Mutations in a minibinder against a SAP domain-containing protein

The target is a SAP domain-containing protein from Herpotrichiellaceae, or possibly one domain of it.

Target sequence: MASPNGLGPQPDPNLLVQHLHSATEELAKLGNITALAEGNAILHSLTQLTTQVAQLTAHMQRLTTQVEQLATQMNQGFTRLDNKIDALTTRVIVNEHNSIARVQNSYATRASDRLVPLLNPSTNTPIEDFPGKPKDISDMDDEGFVSVLRQLGLSTNGRRETKEKRLRQYIGLRSVSNAA

Starting binder sequence: NGGLSDFARKNRVFLRILPQWARLQRQFNRFIVAAERLLRRLFRDIADIIRDTGGDGDLLARAIRRFIRDVRRDRRKVLREMRILEGLIAEFNA

Co-folded model of the target and the binder:
Amino acid sequence: MASPNGLGPQPDPNLLVQHLHSATEELAKLGNITALAEGNAILHSLTQLTTQVAQLTAHMQRLTTQVEQLATQMNQGFTRLDNKIDALTTRVIVNEHNSIARVQNSYATRASDRLVPLLNPSTNTPIEDFPGKPKDISDMDDEGFVSVLRQLGLSTNGRRETKEKRLRQYIGLRSVSNAA
Amino acid sequence: NGGLSDFARKNRVFLRILPQWARLQRQFNRFIVAAERLLRRLFRDIADIIRDTGGDGDLLARAIRRFIRDVRRDRRKVLREMRILEGLIAEFNA
Repeated sequence: MASPNGLGPQPDPNLLVQHLHSATEELAKLGNITALAEGNAILHSLTQLTTQVAQLTAHMQRLTTQVEQLATQMNQGFTRLDNKIDALTTRVIVNEHNSIARVQNSYATRASDRLVPLLNPSTNTPIEDFPGKPKDISDMDDEGFVSVLRQLGLSTNGRRETKEKRLRQYIGLRSVSNAA
Repeated sequence: NGGLSDFARKNRVFLRILPQWARLQRQFNRFIVAAERLLRRLFRDIADIIRDTGGDGDLLARAIRRFIRDVRRDRRKVLREMRILEGLIAEFNA
């Protein structure tokens, strides 16, 4: 699993900042050297340096936080992309299933033959109340057609006969009105 | 085609961001290395100065001046790497 910040197992920036704080405190100890021949000038320089290192440490902490925030944003982007790939993969699987089911249903020429149910293209789940046989389609009421067509993502407009024809065509059944 | 064109457009933006992110990570590592060098100097050189001068005031004063100069040099390097990193962050956010 990638680290939450996406920076990998590098030295901990917060620990580095803590060490710099400790080093600043050690540097301040040198500022107590007042007995030296040039003690006042050295003390001034050490005091100035201590201040500069402390300011640097604070700046480093702020910058490290900015980079950690960017790493979090990048990880969130990777997660969103991963989710989109998963959704696309699932849609491909559903489309393959439904394509095979349509081919299989094209062989269901008798009213008592079995139909292979299609999956809902939007939810990737079984369609509720999907007709099990061509005979069951003939027996469906208008509400049944609307329910199944809606789950398939198809228009629910038209008379019952139009909805039946739309359903039969979509699930792979051959035309029932063959010319002589 | 609309859906594929929109998908390709979004992926093109992401592909542009990845090289910027990689450069930013490399610069962050350079910044950390420079900071670690500064840290090593602050801890090791302080201890060495106290030990090596053995109470001689002139030796201690010269050693401290040299230490201050060296720390200032290392600080300037850290600031340079930070400035470059800040530029990459600004470019990344643009």

All structures are predicted, and each effect comes from comparing modelled interfaces rather than from measurement.

Trial 1. With lysine in place of both Phe28 and Arg75, the binder scores far below the starting design, which is retained. In the first helix, Phe28 lies against target Leu7, Thr64 and Val67, whereas lysine reaches only Val67. In the second, position 75 trades packing against target Gln52 and Leu56 for a hydrogen bond to Gln52. Binder Leu24 and Leu85 also lose target Val67. Reduced nonpolar contact is a plausible cause, but neither mutation is isolated.

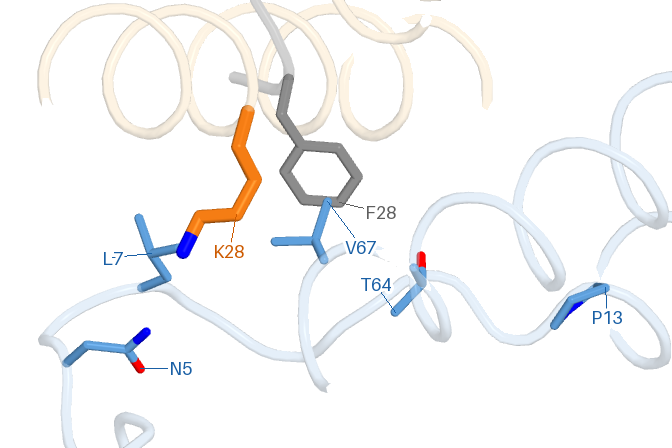
Lysine (orange) in place of binder Phe28 (gray), with target residues including Leu7, Thr64 and Val67 in blue. In every panel, a dashed line is a polar contact in that particular model; the description keeps to bonds found in a majority of the models.

Trial 2. Glutamine in place of Glu86, together with tryptophan in place of Phe92, is predicted to be deleterious and is dropped. Both second-helix positions keep their target partners: His59 and Leu63 for the former, Leu70 and Met74 for the latter. Elsewhere, binder Phe7 gains target Leu88 and binder Leu24 loses target Val67. These contacts do not clearly explain the decline.

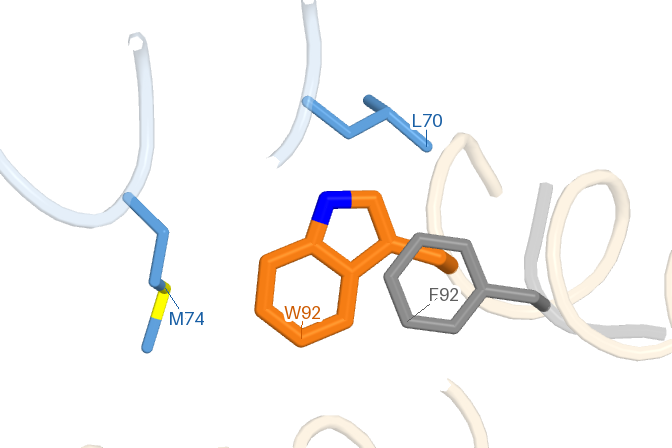
Tryptophan in place of binder Phe92, with target Leu70 and Met74.

Trial 3. Serine in place of Ala47 is predicted to be neutral and is not kept. This first-helix alanine has no consistent partner, and the added hydroxyl leaves the residue only grazing target His19.

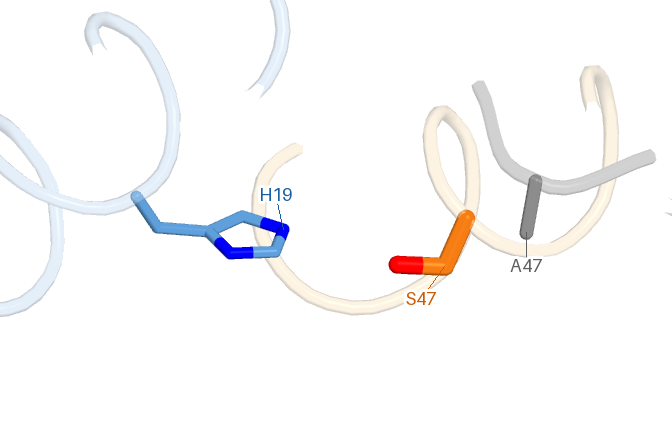
Serine in place of binder Ala47, with target His19.

Trial 4. Valine in place of Ile46 and lysine in place of Asp58 leave the ranking essentially unchanged, and neither is adopted. Position 46 exchanges a marginal contact with target Leu27 for equally faint ones with Leu20 and Ala23. Lys58, in the second helix, just reaches target Leu36.

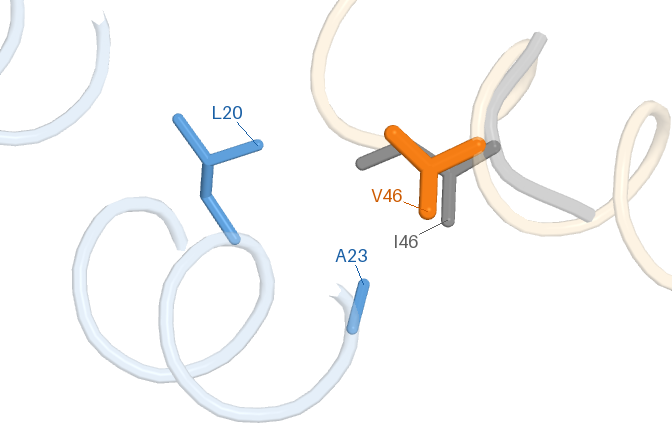
Valine in place of binder Ile46, with target Leu20 and Ala23 and the old binder overlaid on the new pose.

Trial 5. Proline in place of Asn11 ranks higher, giving a new best design so far. The polar asparagine, in the first helix, only brushes target Leu81, while proline packs against it. Its compact, nonpolar ring probably suits a leucine neighbor better than an amide does.

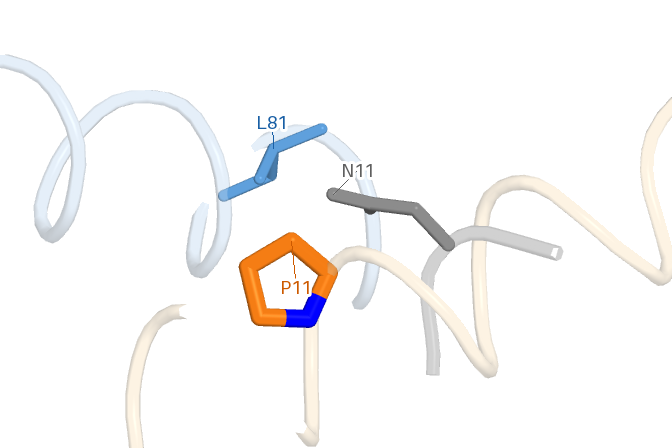
Proline in place of binder Asn11, with target Leu81.

Trial 6. A design with leucine in place of Asn29 and arginine in place of Asp58 scores level with the best design so far and is set aside. Position 29 has no stable partner before or after, and Arg58 merely skims target Leu36. Binder Leu4 gains target Gln73 without evident benefit.

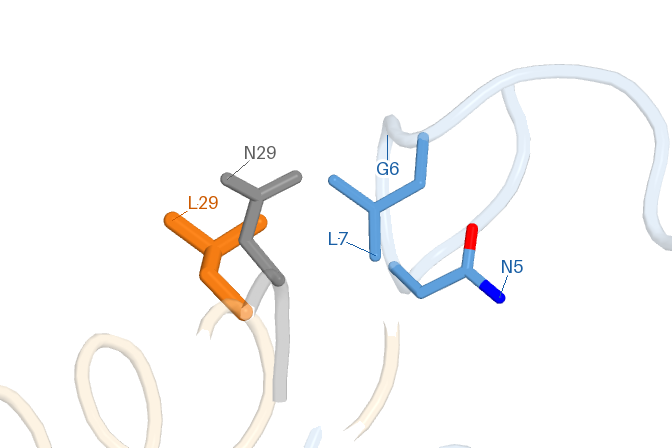
Leucine in place of binder Asn29, with target Asn5, Gly6 and Leu7.

Trial 7. Valine in place of both Leu4 and Ile32 is neutral in the calculation and is not carried forward. Position 4 moves from target Leu88 to Gln73, while position 32 shifts its glancing contact from target Pro11 to Leu7 and Pro9. The shorter side chains seem to relocate contact without improving it.

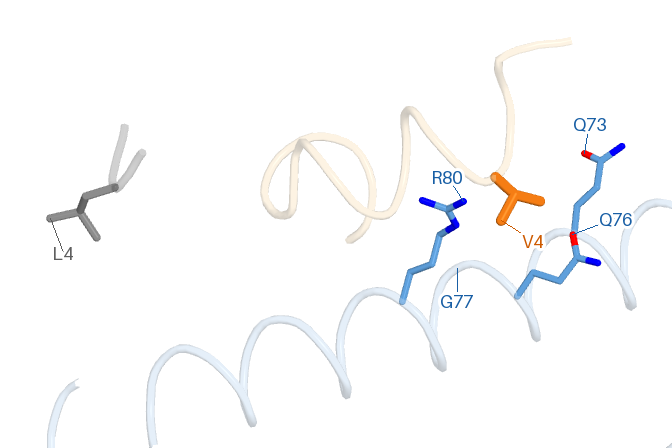
Valine in place of binder Leu4, with target Gln73, Gln76, Gly77 and Arg80 and the old binder overlaid on the new pose.

Trial 8. With lysine in place of Phe43 and isoleucine in place of Glu86, the modelled interaction is about as strong, and the pair is not retained. Lysine preserves the ring's contact with target His19. Isoleucine stays against target Leu63 but cannot hydrogen-bond to His59, suggesting that this bond is dispensable, unless the two mutations offset each other.

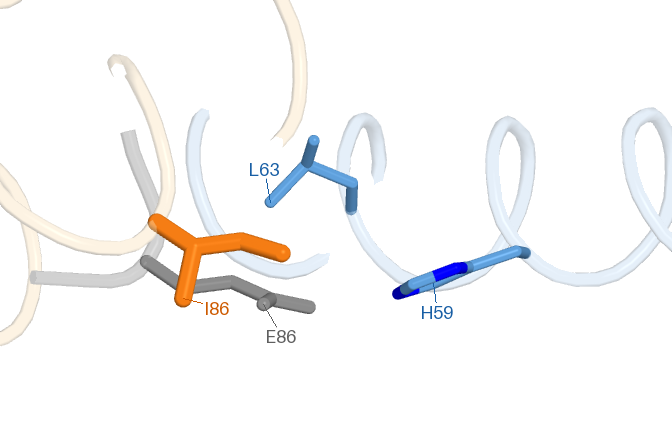
Isoleucine in place of binder Glu86, with target His59 and Leu63.

Trial 9. Tyrosine in place of Phe14 ranks about the same, so phenylalanine stays. In the first helix, Phe14 nestles among target Met74, Gly77, Phe78 and Leu81, whereas the more polar tyrosine holds no persistent contact. The contacts do not explain why this loss is tolerated.

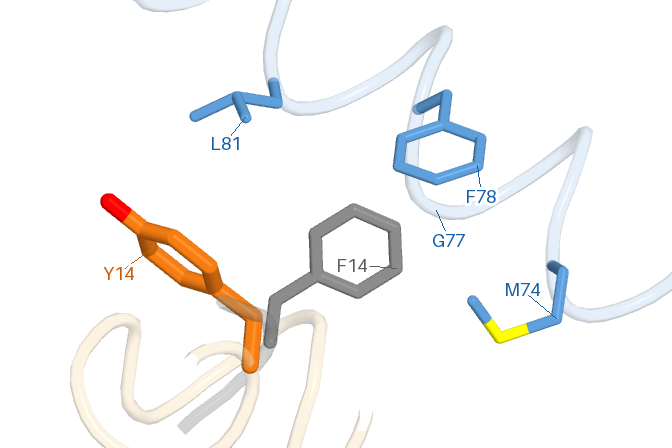
Tyrosine in place of binder Phe14, with target Met74, Gly77, Phe78 and Leu81.

Trial 10. Arginine in place of Phe28, combined with alanine in place of Val78, is strongly favored by the calculation, and both join Pro11 in the best design so far. Position 28 leaves target Leu7, Thr64 and Val67 for Pro13 and Met60. In the second helix, the smaller Ala78 keeps target Leu56 but releases Met60. The binder also repositions: its Pro11 gains target Met74, its Phe14 exchanges target Phe78 and Leu81 for Leu70 and Ala71, and its Ile17 loses Met74. Alanine may make room near Met60 for arginine's long aliphatic stem, allowing a better overall fit, but neither mutation can be credited alone.

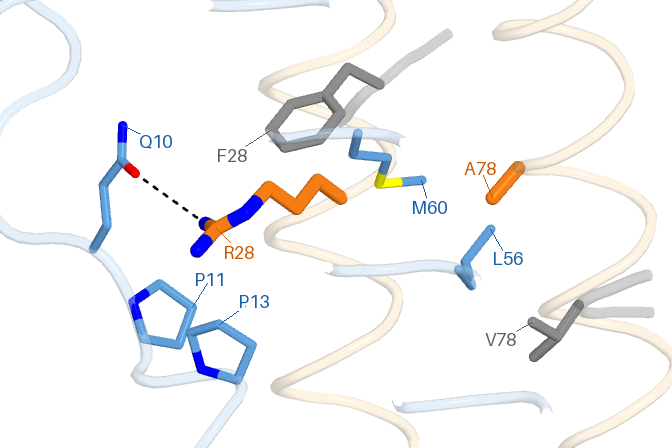
Arginine in place of binder Phe28 and alanine in place of Val78, with target residues including Pro13, Leu56 and Met60 and the old binder overlaid on the new pose.

Trial 11. Leucine in place of Asn29, now in the shifted pose, is predicted to be neutral and is left out. Either side chain rests on target Pro11. Binder Arg28, Glu36 and Leu39 lose packing against target Pro13, His19 and Ala23, respectively, at no apparent net cost.

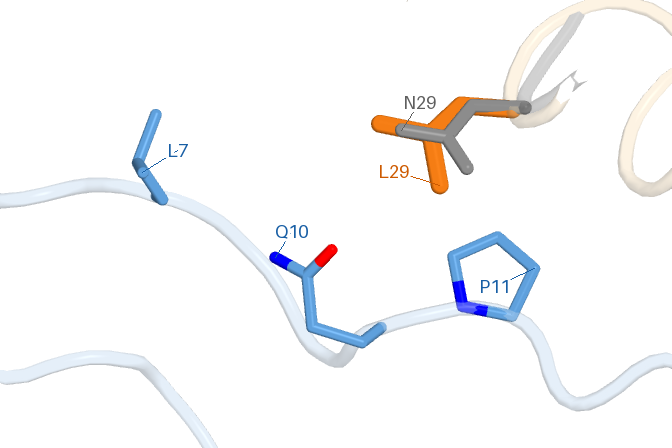
Leucine in place of binder Asn29, with target Leu7, Gln10 and Pro11.

Trial 12. Phenylalanine in place of Gln25 and tryptophan in place of Ile89 score on a par with the best design so far and are not adopted. Position 25 gives up a hydrogen bond to target Thr64 and lies against Gln10 instead. The larger Trp89 keeps target Leu70 and adds Gln66 and Val67, while binder Leu39 loses target Ala23. Gains and losses may cancel.

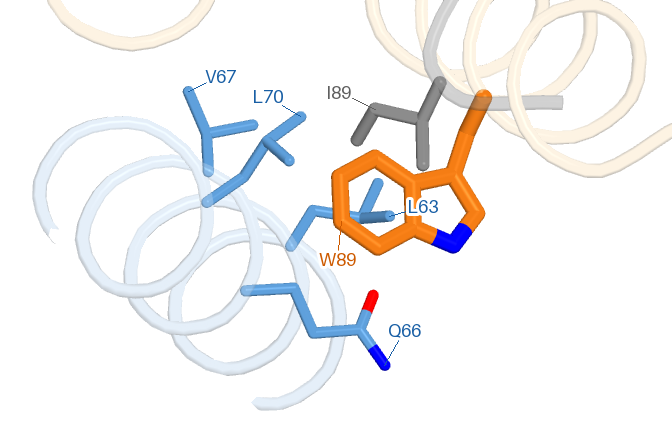
Tryptophan in place of binder Ile89, with target Leu63, Gln66, Val67 and Leu70.

Trial 13. Methionine in place of Leu38 makes no appreciable difference to the ranking and is not kept. Neither nonpolar side chain at this first-helix position engages the target consistently.

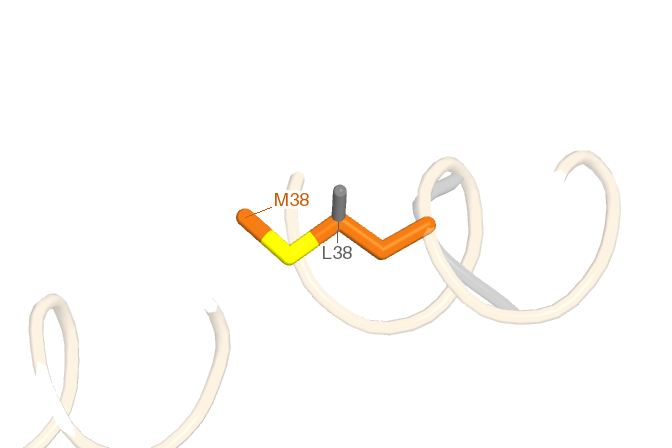
Methionine in place of binder Leu38, with no target residue near enough to show.

Trial 14. The calculation is indifferent to arginine in place of Gln25 with valine in place of Ile32, and neither is retained. Position 25 loses its hydrogen bond to target Thr64, while valine, branched like isoleucine, keeps target Pro11, Pro13 and Leu16. Binder Arg28 loses target Pro13, but binder Trp21 and Phe31 gain target Glu68 and Leu16, respectively, perhaps in compensation.

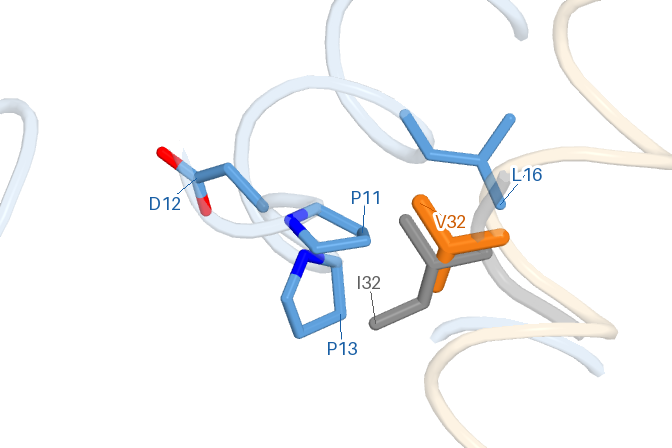
Valine in place of binder Ile32, with target Pro11, Asp12, Pro13 and Leu16.

Trial 15. Arginine in place of Asp58, on its own, is predicted to be neutral, and aspartate remains. Both residues make only glancing contact with target Leu36. In agreement with trials 4 and 6, charge seems to matter little at this peripheral site.

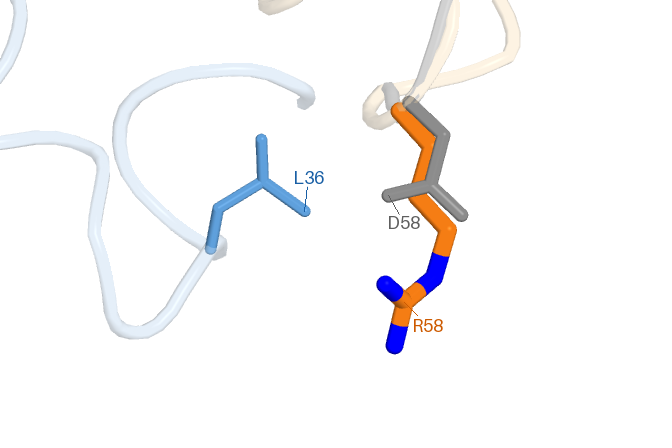
Arginine in place of binder Asp58, with target Leu36.

Trial 16. With phenylalanine in place of Ile17, the modelled interaction gets much weaker, and the mutation is rejected. Ile17 sits against target Val67, whereas the ring finds no lasting partner. The binder moves: its Pro11 loses target Met74, and its Phe14 loses target Leu70 and Ala71. Contacts of the starting design return, with binder Phe14 and Leu18 on target Phe78 and binder Trp21 on target Leu70. The ring may be too bulky for the arrangement reached in trial 10.

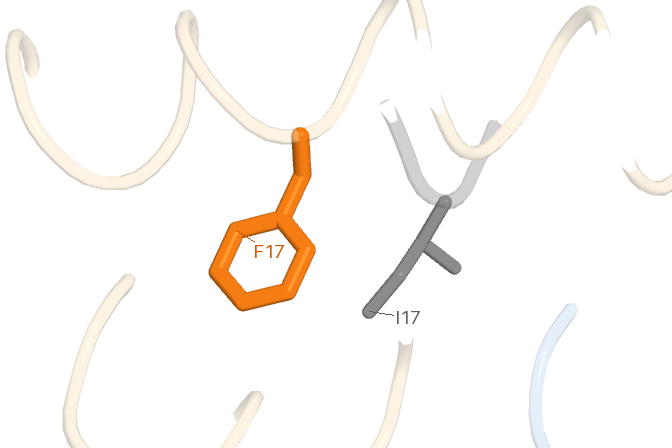
Phenylalanine in place of binder Ile17, with the old binder overlaid on the new pose and no target residue near enough to show.

The best design overall comes from trial 10 and ranks far above the start, with a confidently predicted interface. It has proline in place of Asn11, arginine in place of Phe28 and alanine in place of Val78.

Final binder sequence: NGGLSDFARKPRVFLRILPQWARLQRQRNRFIVAAERLLRRLFRDIADIIRDTGGDGDLLARAIRRFIRDVRRDRRKALREMRILEGLIAEFNA

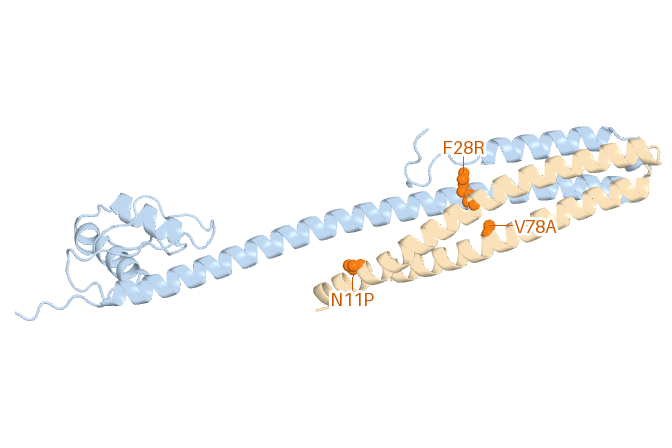
The final complex, with the target pale blue, the binder pale orange and the side chains that differ from the start as orange spheres.

For this target, the predictions favor two helices presenting a long, mostly nonpolar face. On the binder's first helix, a compact Pro11, an aliphatic Ile17 and aromatic Phe14 and Trp21 cover the target from Thr64 to Phe78. Nonpolar side chains at binder positions 32, 35, 39, 43 and 46 follow target Pro11 to Leu27. On the second helix, those at 60, 64, 67, 68, 71, 79, 82, 85, 89 and 92 continue the face, chiefly along target Ile33 to Met74. The largest predicted gain comes from pairing a long arginine at 28 with a small alanine at 78, near target Met60 and Leu56.

Polar contacts border this face, including an untested salt bridge from binder Arg65 to target Glu38. The hydrogen bonds from binder positions 25 and 86 appear replaceable, and the mutations tried at 29, 38, 47 and 58 offer no predicted gain. The calculation strongly disfavors phenylalanine at 17 and lysines at both 28 and 75, and less severely disfavors glutamine at 86 combined with tryptophan at 92.